Shaping a minibinder for a DUF2017 family protein

A tryptophan, with its broad, flat indole ring, is the most distinctive residue of this site on a DUF2017 family protein from Leucobacter. It sits on a helix beside a leucine and an arginine, and the site continues across a helical stretch of alanines and valines flanked by acidic residues. Every structure and every change in binding here is a computer prediction, with no experimental observation behind it.

The target sequence: MTTERLQRLRSEARLERDTILEHRMRDGEDPAVAVAEVPDVDELVVLALRDEMLEDRGRLAEFGLARLAARSGGPDAREHRRNADRVEFELLREIAAGVPELTLAVWRVSHDLDVD

The starting design, a 94-residue minibinder: SKRRRRKKRFARKFIKIARSALRAYERGEPELAKFIAEYLKKKVEQLASYFSEEESEEMLELIEEIIEGIEEGDDDKVVRAIRRLLRVLERILR

Predicted structure:
Amino acid sequence: MTTERLQRLRSEARLERDTILEHRMRDGEDPAVAVAEVPDVDELVVLALRDEMLEDRGRLAEFGLARLAARSGGPDAREHRRNADRVEFELLREIAAGVPELTLAVWRVSHDLDVD
Amino acid sequence: SKRRRRKKRFARKFIKIARSALRAYERGEPELAKFIAEYLKKKVEQLASYFSEEESEEMLELIEEIIEGIEEGDDDKVVRAIRRLLRVLERILR
Repeated sequence: MTTERLQRLRSEARLERDTILEHRMRDGEDPAVAVAEVPDVDELVVLALRDEMLEDRGRLAEFGLARLAARSGGPDAREHRRNADRVEFELLREIAAGVPELTLAVWRVSHDLDVD
Repeated sequence: SKRRRRKKRFARKFIKIARSALRAYERGEPELAKFIAEYLKKKVEQLASYFSEEESEEMLELIEEIIEGIEEGDDDKVVRAIRRLLRVLERILR
């Protein structure tokens, strides 16, 4: 990962974050909650890299469907959640290994994942 | 109420973060444990209005003790402060 590419990703993530915050506040959400819950800039970079890796491996749609199934309340929802979270955790570890500058952001994204 | 449910949701998140700080410290990663504690401090400050003044002050005081203990290399201080913070948070969840 080059310094220039990382800076570009951060700039794009900042614009995305500002848009998300503006939308939530326009919808009347408590600004304190919005700021605390919306991912920070480097967390959004991590999520963008995760999606890029999934797309490069032809697995982005599969991951999206697994996430949807996990939220559906169907008979296999828990299994779908566990499988999706494991795939995500592995990708996040690869990101931290490849881009040390994102290690803390990877931790922030991954600490809520349900991986045992 | 909606506000009460949010308070408990936030407390559960704080518990997970505090446990992560303890795990990092026990693995011999004090710098990571310090960053996690600082992250938790920021989250408590951002969401302080959802807790009583007494609850917020107690949580922040304990988080400062964790950070100080890490900086001093005082293992007992770190572990005791984290465990006390967890008890405060579990009390909020009851």

At the outset, the binder's first helix sets Phe10 against target Val33 and pairs Arg9 with target Glu37. Its second helix supplies the rest. Phe35 meets target Leu104, Ile36 and Tyr39 lie against target Trp107, and Tyr39 also reaches target Arg108. Lys43 hydrogen-bonds to the backbone of target Ala36, a residue that Gln46 and Leu47 also touch. Leu47 and Tyr50 contact target Val33, and Tyr50 hydrogen-bonds to target Asp30.

Mutations are always in the binder. Each trial is built on the running best, initially the starting design, and compared with it.

Problem. What comes of changing serine 52 to threonine, in a loop?

Solution. Predicted binding is essentially unchanged. Neither side chain keeps up a contact with the target, so the added methyl group presumably has nothing to work with. Ser52 stays.

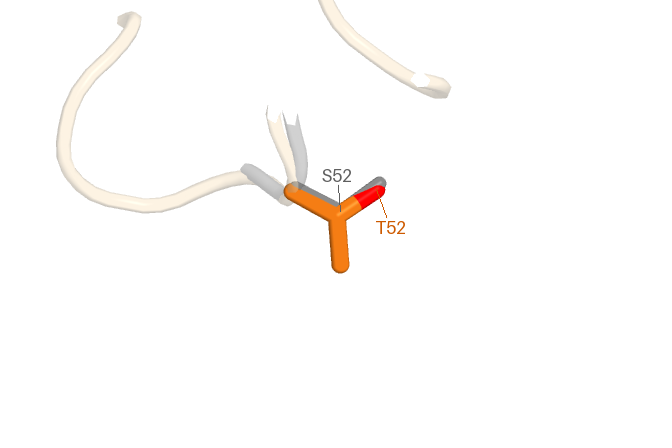
Serine 52 to threonine, with no target residue near enough to draw; close-ups show old side chains in gray, new ones in orange and target residues in blue. Throughout, dashed lines are the polar contacts of just the one model drawn; only those that persist from model to model count as bonds in the text.

Problem. How does the design respond to serine 49 to lysine, on the second helix?

Solution. It performs about equally in silico. Ser49 has no lasting partner, whereas lysine reaches target Asp30 and forms a salt bridge. An exposed charge pair competes with water, which may cancel its benefit. The mutation is not kept.

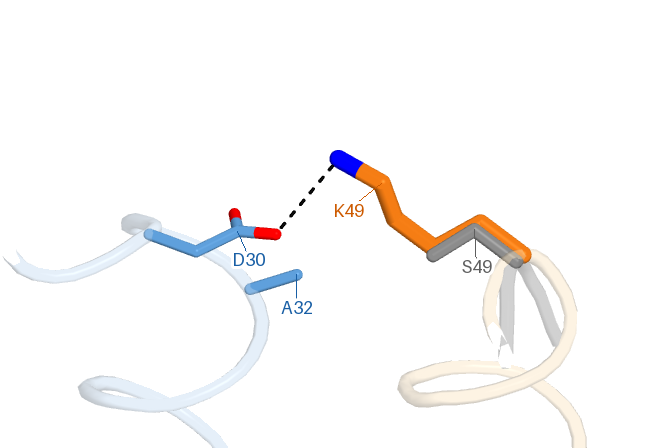
Serine 49 to lysine, with target Asp30 and Ala32.

Problem. What about phenylalanine 35 to methionine, on the same helix?

Solution. Predicted binding holds level. The flexible methionine rests against target Leu104 as the ring does, suggesting that this contact does not require an aromatic residue. Phe35 remains.

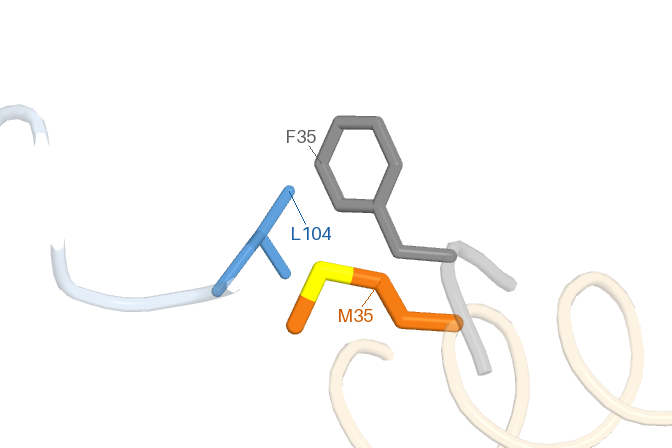
Phenylalanine 35 to methionine, with target Leu104.

Problem. What follows from combining arginine 9 to lysine, glutamine 46 to valine and serine 49 to lysine?

Solution. The variant is a poorer predicted binder and is discarded. It cannot be placed reliably on the target, so the fate of Arg9's bridge to target Glu37 and Gln46's contact with target Ala36 is unknown. Lys49 alone is neutral, but the loss cannot be assigned to any one mutation.

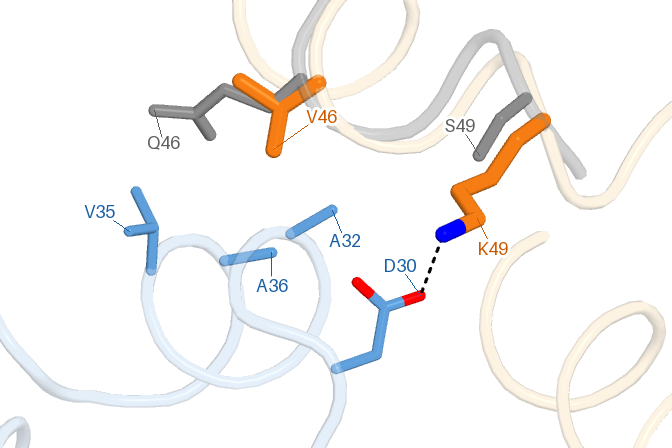
Glutamine 46 to valine and serine 49 to lysine, with target Asp30, Ala32, Val35 and Ala36.

Problem. What is the effect of tyrosine 50 to phenylalanine, on the second helix?

Solution. Predicted binding is greatly reduced, and the arrangement of the complex becomes uncertain. Tyrosine lays its ring on target Val33 and donates a hydrogen bond to target Asp30. Phenylalanine lacks only the hydroxyl, so that bond probably helps anchor the binder. Tyr50 stays.

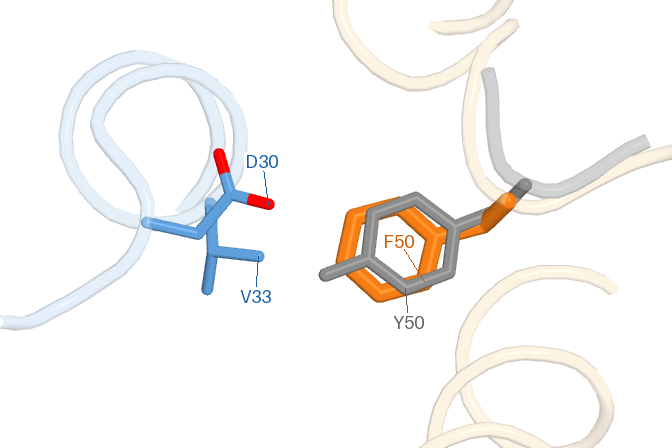
Tyrosine 50 to phenylalanine, with target Asp30 and Val33.

Problem. How does arginine 9 to asparagine, on the first helix, fare?

Solution. It underperforms in silico and is set aside. Short, neutral asparagine cannot reproduce the salt bridge to target Glu37, but it is also a poor helix former. With no dependable model of the complex, the cause remains open.

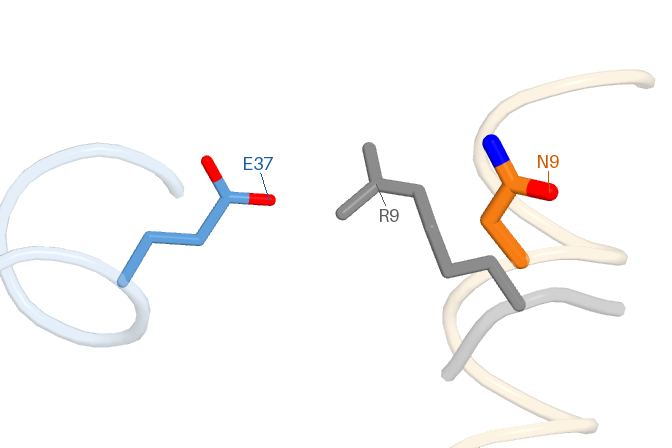
Arginine 9 to asparagine, with target Glu37.

Problem. What happens with phenylalanine 35 to isoleucine, glutamine 46 to phenylalanine and tyrosine 50 to histidine together?

Solution. Predicted binding is much weaker, and none is kept. The original residues meet target Leu104, Ala36, Val33 and Asp30; their replacements yield no trustworthy placement. Losing Tyr50 is a plausible cause, given its earlier sensitivity, though the other mutations may contribute.

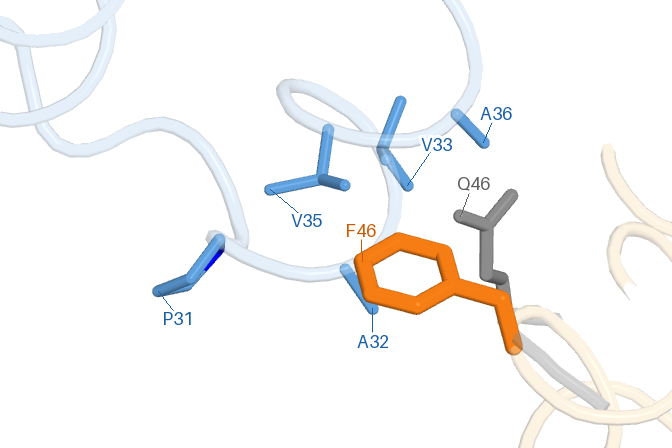
Glutamine 46 to phenylalanine, with the variant overlaid on the earlier design's pose beside target Pro31, Ala32, Val33, Val35 and Ala36.

Problem. What do serine 20 to glycine, glutamate 29 to aspartate and phenylalanine 35 to glutamine do as a group?

Solution. Predicted binding is improved, and this becomes the running best. Gln35 still lies against target Leu104. On the first helix, Ser20 grazes target Trp107 and His111, while Gly20 grazes only Trp107. Loop position 29 stays clear of the target. Elsewhere, binder Lys16 gains a salt bridge with target Asp112, and binder Ile17 settles against Trp107. The first helix may be seating more closely, but this trial cannot say which mutation is responsible.

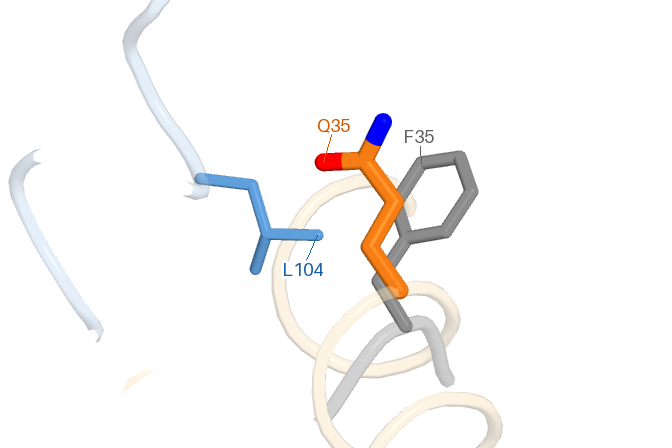
Phenylalanine 35 to glutamine, with target Leu104.

Problem. In this background, what does tyrosine 50 to leucine do?

Solution. Predicted binding is reduced. Leucine keeps neither the hydrogen bond to target Asp30 nor the contact with target Val33. Binder Phe10 shifts from Val33 to target Glu37, and binder Arg6 moves against Val33, apparently without making up the loss. Tyr50 is retained.

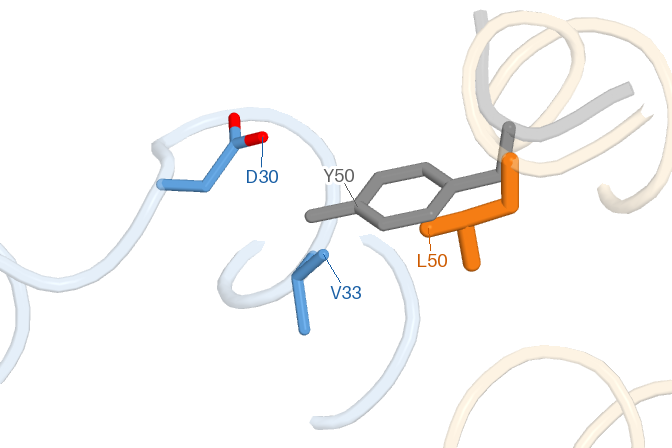
Tyrosine 50 to leucine, with target Asp30 and Val33.

Problem. What results from phenylalanine 10 to leucine with leucine 32 to phenylalanine, one on each interface helix?

Solution. The pair underperforms in silico and is dropped. Leu10 loses the hold that Phe10 has on target Val33. Leu32 touches target Leu104, and Phe32 spreads onto Thr103 and Trp107 too, but binder Gln35 loses Leu104 and binder Gln46 loses target Ala36. Either the smaller residue leaves a gap or the larger one displaces its neighbours, and possibly both.

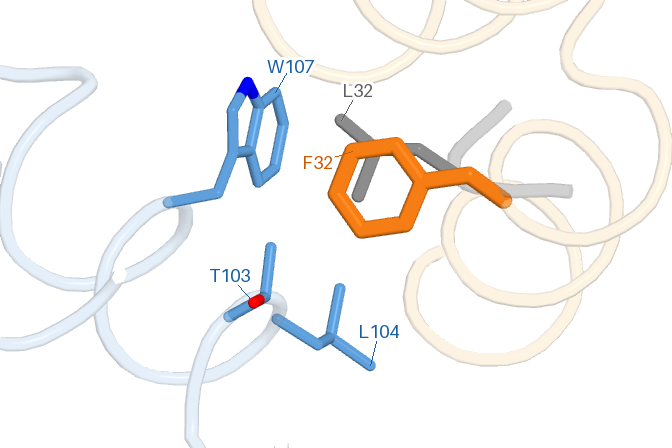
Leucine 32 to phenylalanine, with target Thr103, Leu104 and Trp107.

Problem. How does glutamine 46 to valine behave by itself?

Solution. It gives a better predicted binder and is carried forward. Glutamine leans on target Ala36, whereas valine nestles against target Ala32 and Val35. A compact, nonpolar side chain seems to suit this patch, whose methyl groups offer an amide no hydrogen bonds. The same mutation appears in an earlier discarded trio, a reminder that a group's outcome need not describe each member.

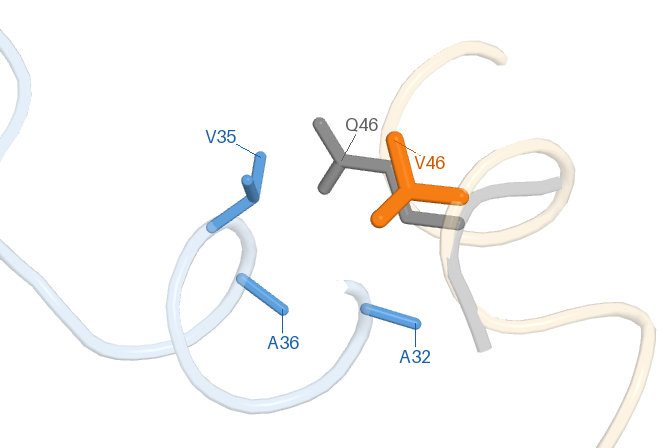
Glutamine 46 to valine, with target Ala32, Val35 and Ala36.

Problem. What if position 35 is changed back, glutamine 35 to phenylalanine?

Solution. Predicted binding is weaker, so Gln35 stays. The ring keeps target Leu104 and adds target Arg108, yet binder Ile17 loses target Trp107 and binder Val46 loses target Val35. The ring may alter how the whole binder sits. This isolated reversal supports a real contribution from glutamine in the present background.

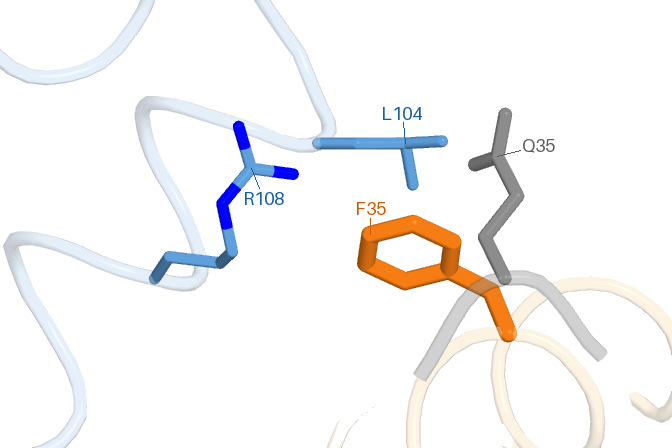
Glutamine 35 to phenylalanine, with target Leu104 and Arg108.

Problem. What is the outcome of isoleucine 17 to glutamine with isoleucine 36 to methionine?

Solution. This is a far poorer predicted binder, and both isoleucines stay. The new side chains still reach target Trp107, and Gln17 adds target His111. Binder Tyr39 gains a hydrogen bond to target Glu43 and binder Lys43 presses against target Ala36, while binder Val46 loses target Val35. These contacts hardly explain so large a drop. Perhaps branched, nonpolar residues fit the indole more snugly than flexible ones, but neither mutation is tested alone.

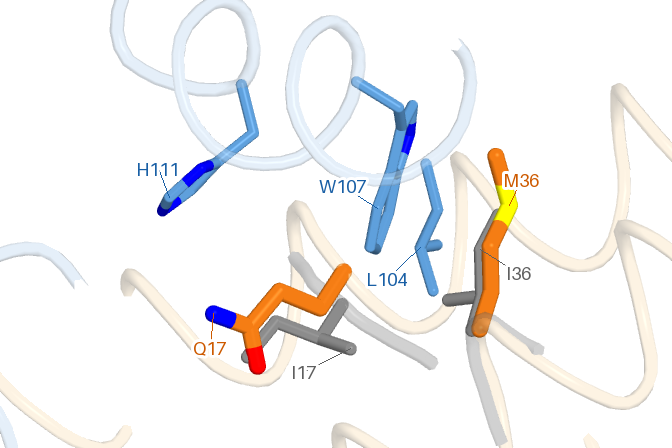
Isoleucine 17 to glutamine and isoleucine 36 to methionine, with target Leu104, Trp107 and His111.

Problem. Where does valine 46 to alanine lead?

Solution. Predicted binding is reduced, and Val46 remains. Valine sits firmly against target Ala32 and Val35, while alanine only brushes Ala32 and Ala36. Being nonpolar is apparently insufficient: the side chain also needs enough bulk to fill the space.

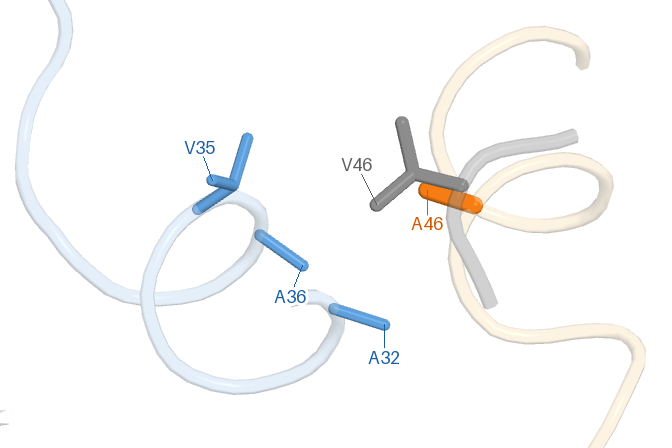
Valine 46 to alanine, with target Ala32, Val35 and Ala36.

Problem. What do lysine 8 to leucine and alanine 24 to lysine, both on the first helix, bring?

Solution. The variant outperforms the running best in silico and replaces it. Position 8 engages the target with neither side chain. Lys24 just skims target Trp107, which Ala24 does not hold, and binder Leu32 gains target Thr103. These modest changes do not clearly explain the gain, and the credit cannot be divided.

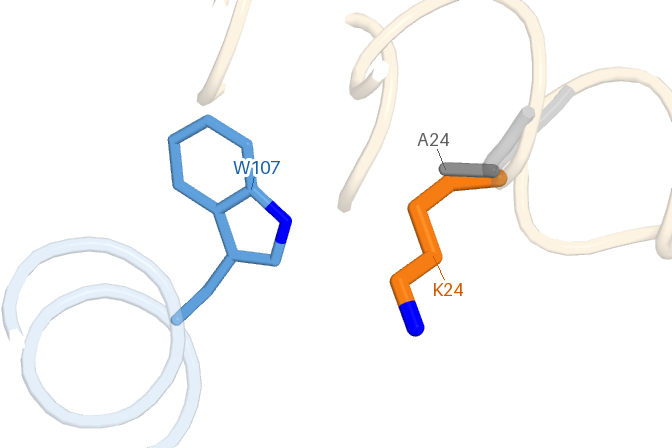
Alanine 24 to lysine, with target Trp107.

Problem. How does glutamine 35 to phenylalanine fare alongside leucine 47 to phenylalanine?

Solution. Predicted binding is sharply reduced, and both are rejected. Gln35 meets target Leu104 and Leu47 meets target Ala36, but the variant has no reliable docked arrangement. Phe35 already carries a predicted cost alone; a ring at 47 may add crowding, though that is not isolated.

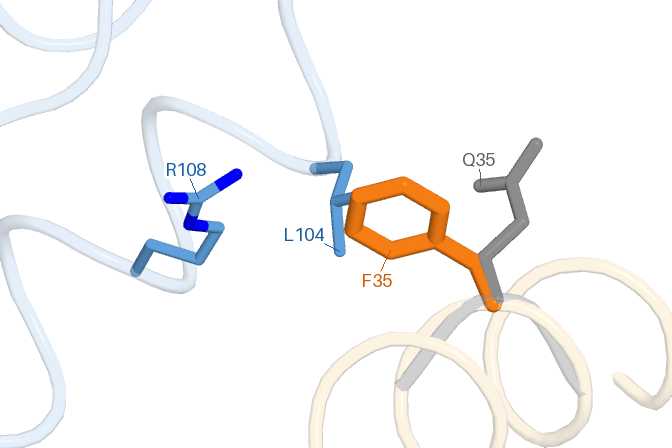
Glutamine 35 to phenylalanine, with the variant overlaid on the earlier design's pose beside target Leu104 and Arg108.

Problem. What comes of arginine 9 to alanine with tyrosine 39 to phenylalanine?

Solution. Predicted binding is about the same, so neither is adopted. Ala9 gives up the bridge to target Glu37, while Phe39 lies against target Trp107 and Arg108 as tyrosine does. Unless the effects cancel, both the bridge and this hydroxyl look dispensable. Alanine favors helices, so asparagine's earlier predicted loss may reflect its poor fit in a helix more than the missing charge.

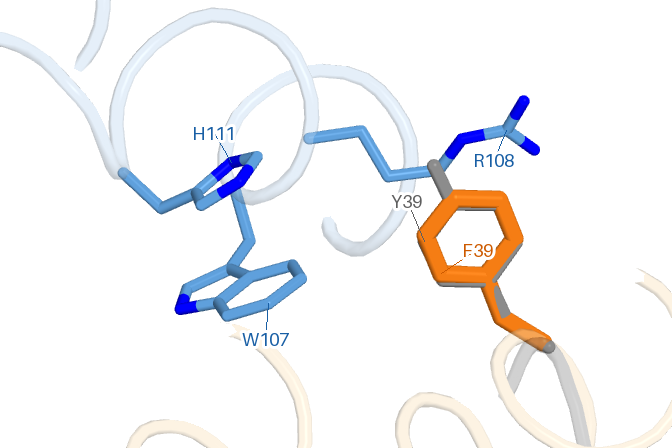
Tyrosine 39 to phenylalanine, with target Trp107, Arg108 and His111.

Problem. What does leucine 47 to valine do?

Solution. The two designs tie in silico, and Leu47 stays. Leucine rests on target Ala36, whereas valine only lightly touches Ala32 and Ala36. Unlike its neighbour at 46, this position seems to tolerate a looser fit.

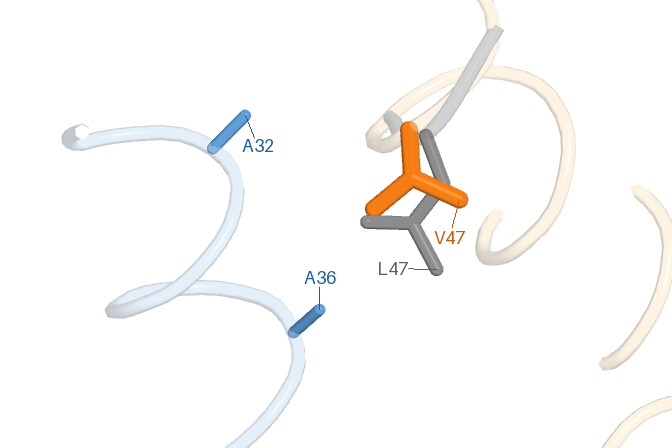
Leucine 47 to valine, with target Ala32 and Ala36.

Problem. What is the effect of arginine 6 to isoleucine, on the first helix?

Solution. Predicted binding is stronger, and the mutation is kept. Arginine merely grazes target Val33, while isoleucine fits against it, and binder Phe10 extends its contact to target Ala36 and Glu37. A branched hydrocarbon probably shields the valine from water better than a mobile, charged chain does.

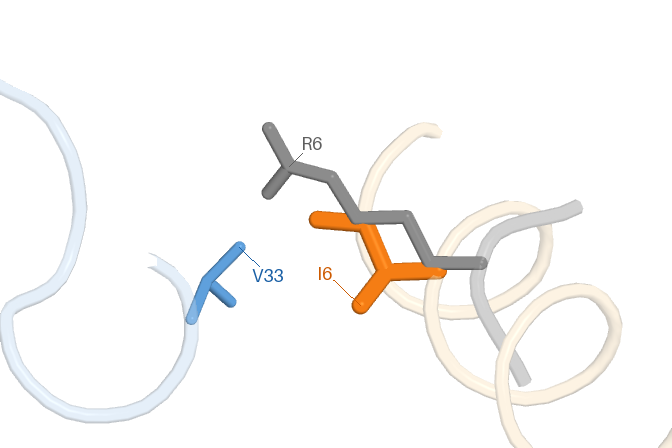
Arginine 6 to isoleucine, with target Val33.

That variant is the best overall, a far better predicted binder than the start, with a confidently modelled interface. Its new residues are Ile6, Leu8, Gly20, Lys24, Asp29, Gln35 and Val46.

The final sequence: SKRRRIKLRFARKFIKIARGALRKYERGDPELAKQIAEYLKKKVEVLASYFSEEESEEMLELIEEIIEGIEEGDDDKVVRAIRRLLRVLERILR

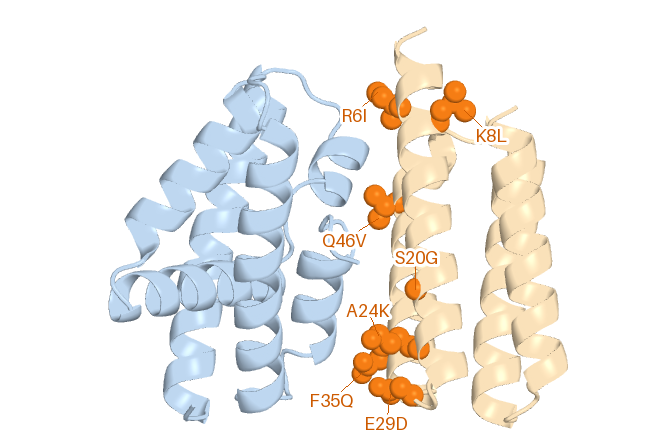
The whole final complex, with the target in pale blue, the binder in pale orange and side chains that differ from the start as orange spheres.

What, then, does this target want? The predictions favor a binder that covers two largely nonpolar patches. On the first, they favor tyrosine at 50, with its hydroxyl on target Asp30, isoleucine at 6 against target Val33, and valine at 46 beside target Ala32. Phe10 and Leu47 complete the cover, although valine also serves at 47, and Lys43 bonds to the backbone of target Ala36.

On the second patch, they favor keeping Ile17, Ile36 and an aromatic ring at 39 around target Trp107, with Leu32 and Gln35 against target Leu104. Binder Lys16 and Arg9 pair with target Asp112 and Glu37, but the first bridge is never tested alone and the second appears optional.

The predictions argue against replacing Tyr50, shrinking 46 to alanine, placing asparagine at 9 or returning phenylalanine to 35. They also disfavor Gln17 with Met36, Leu10 with Phe32, and Phe47 with Phe35, each judged only as a pair. Throughout, they favor side chains that fit their own spot while preserving the contacts around them.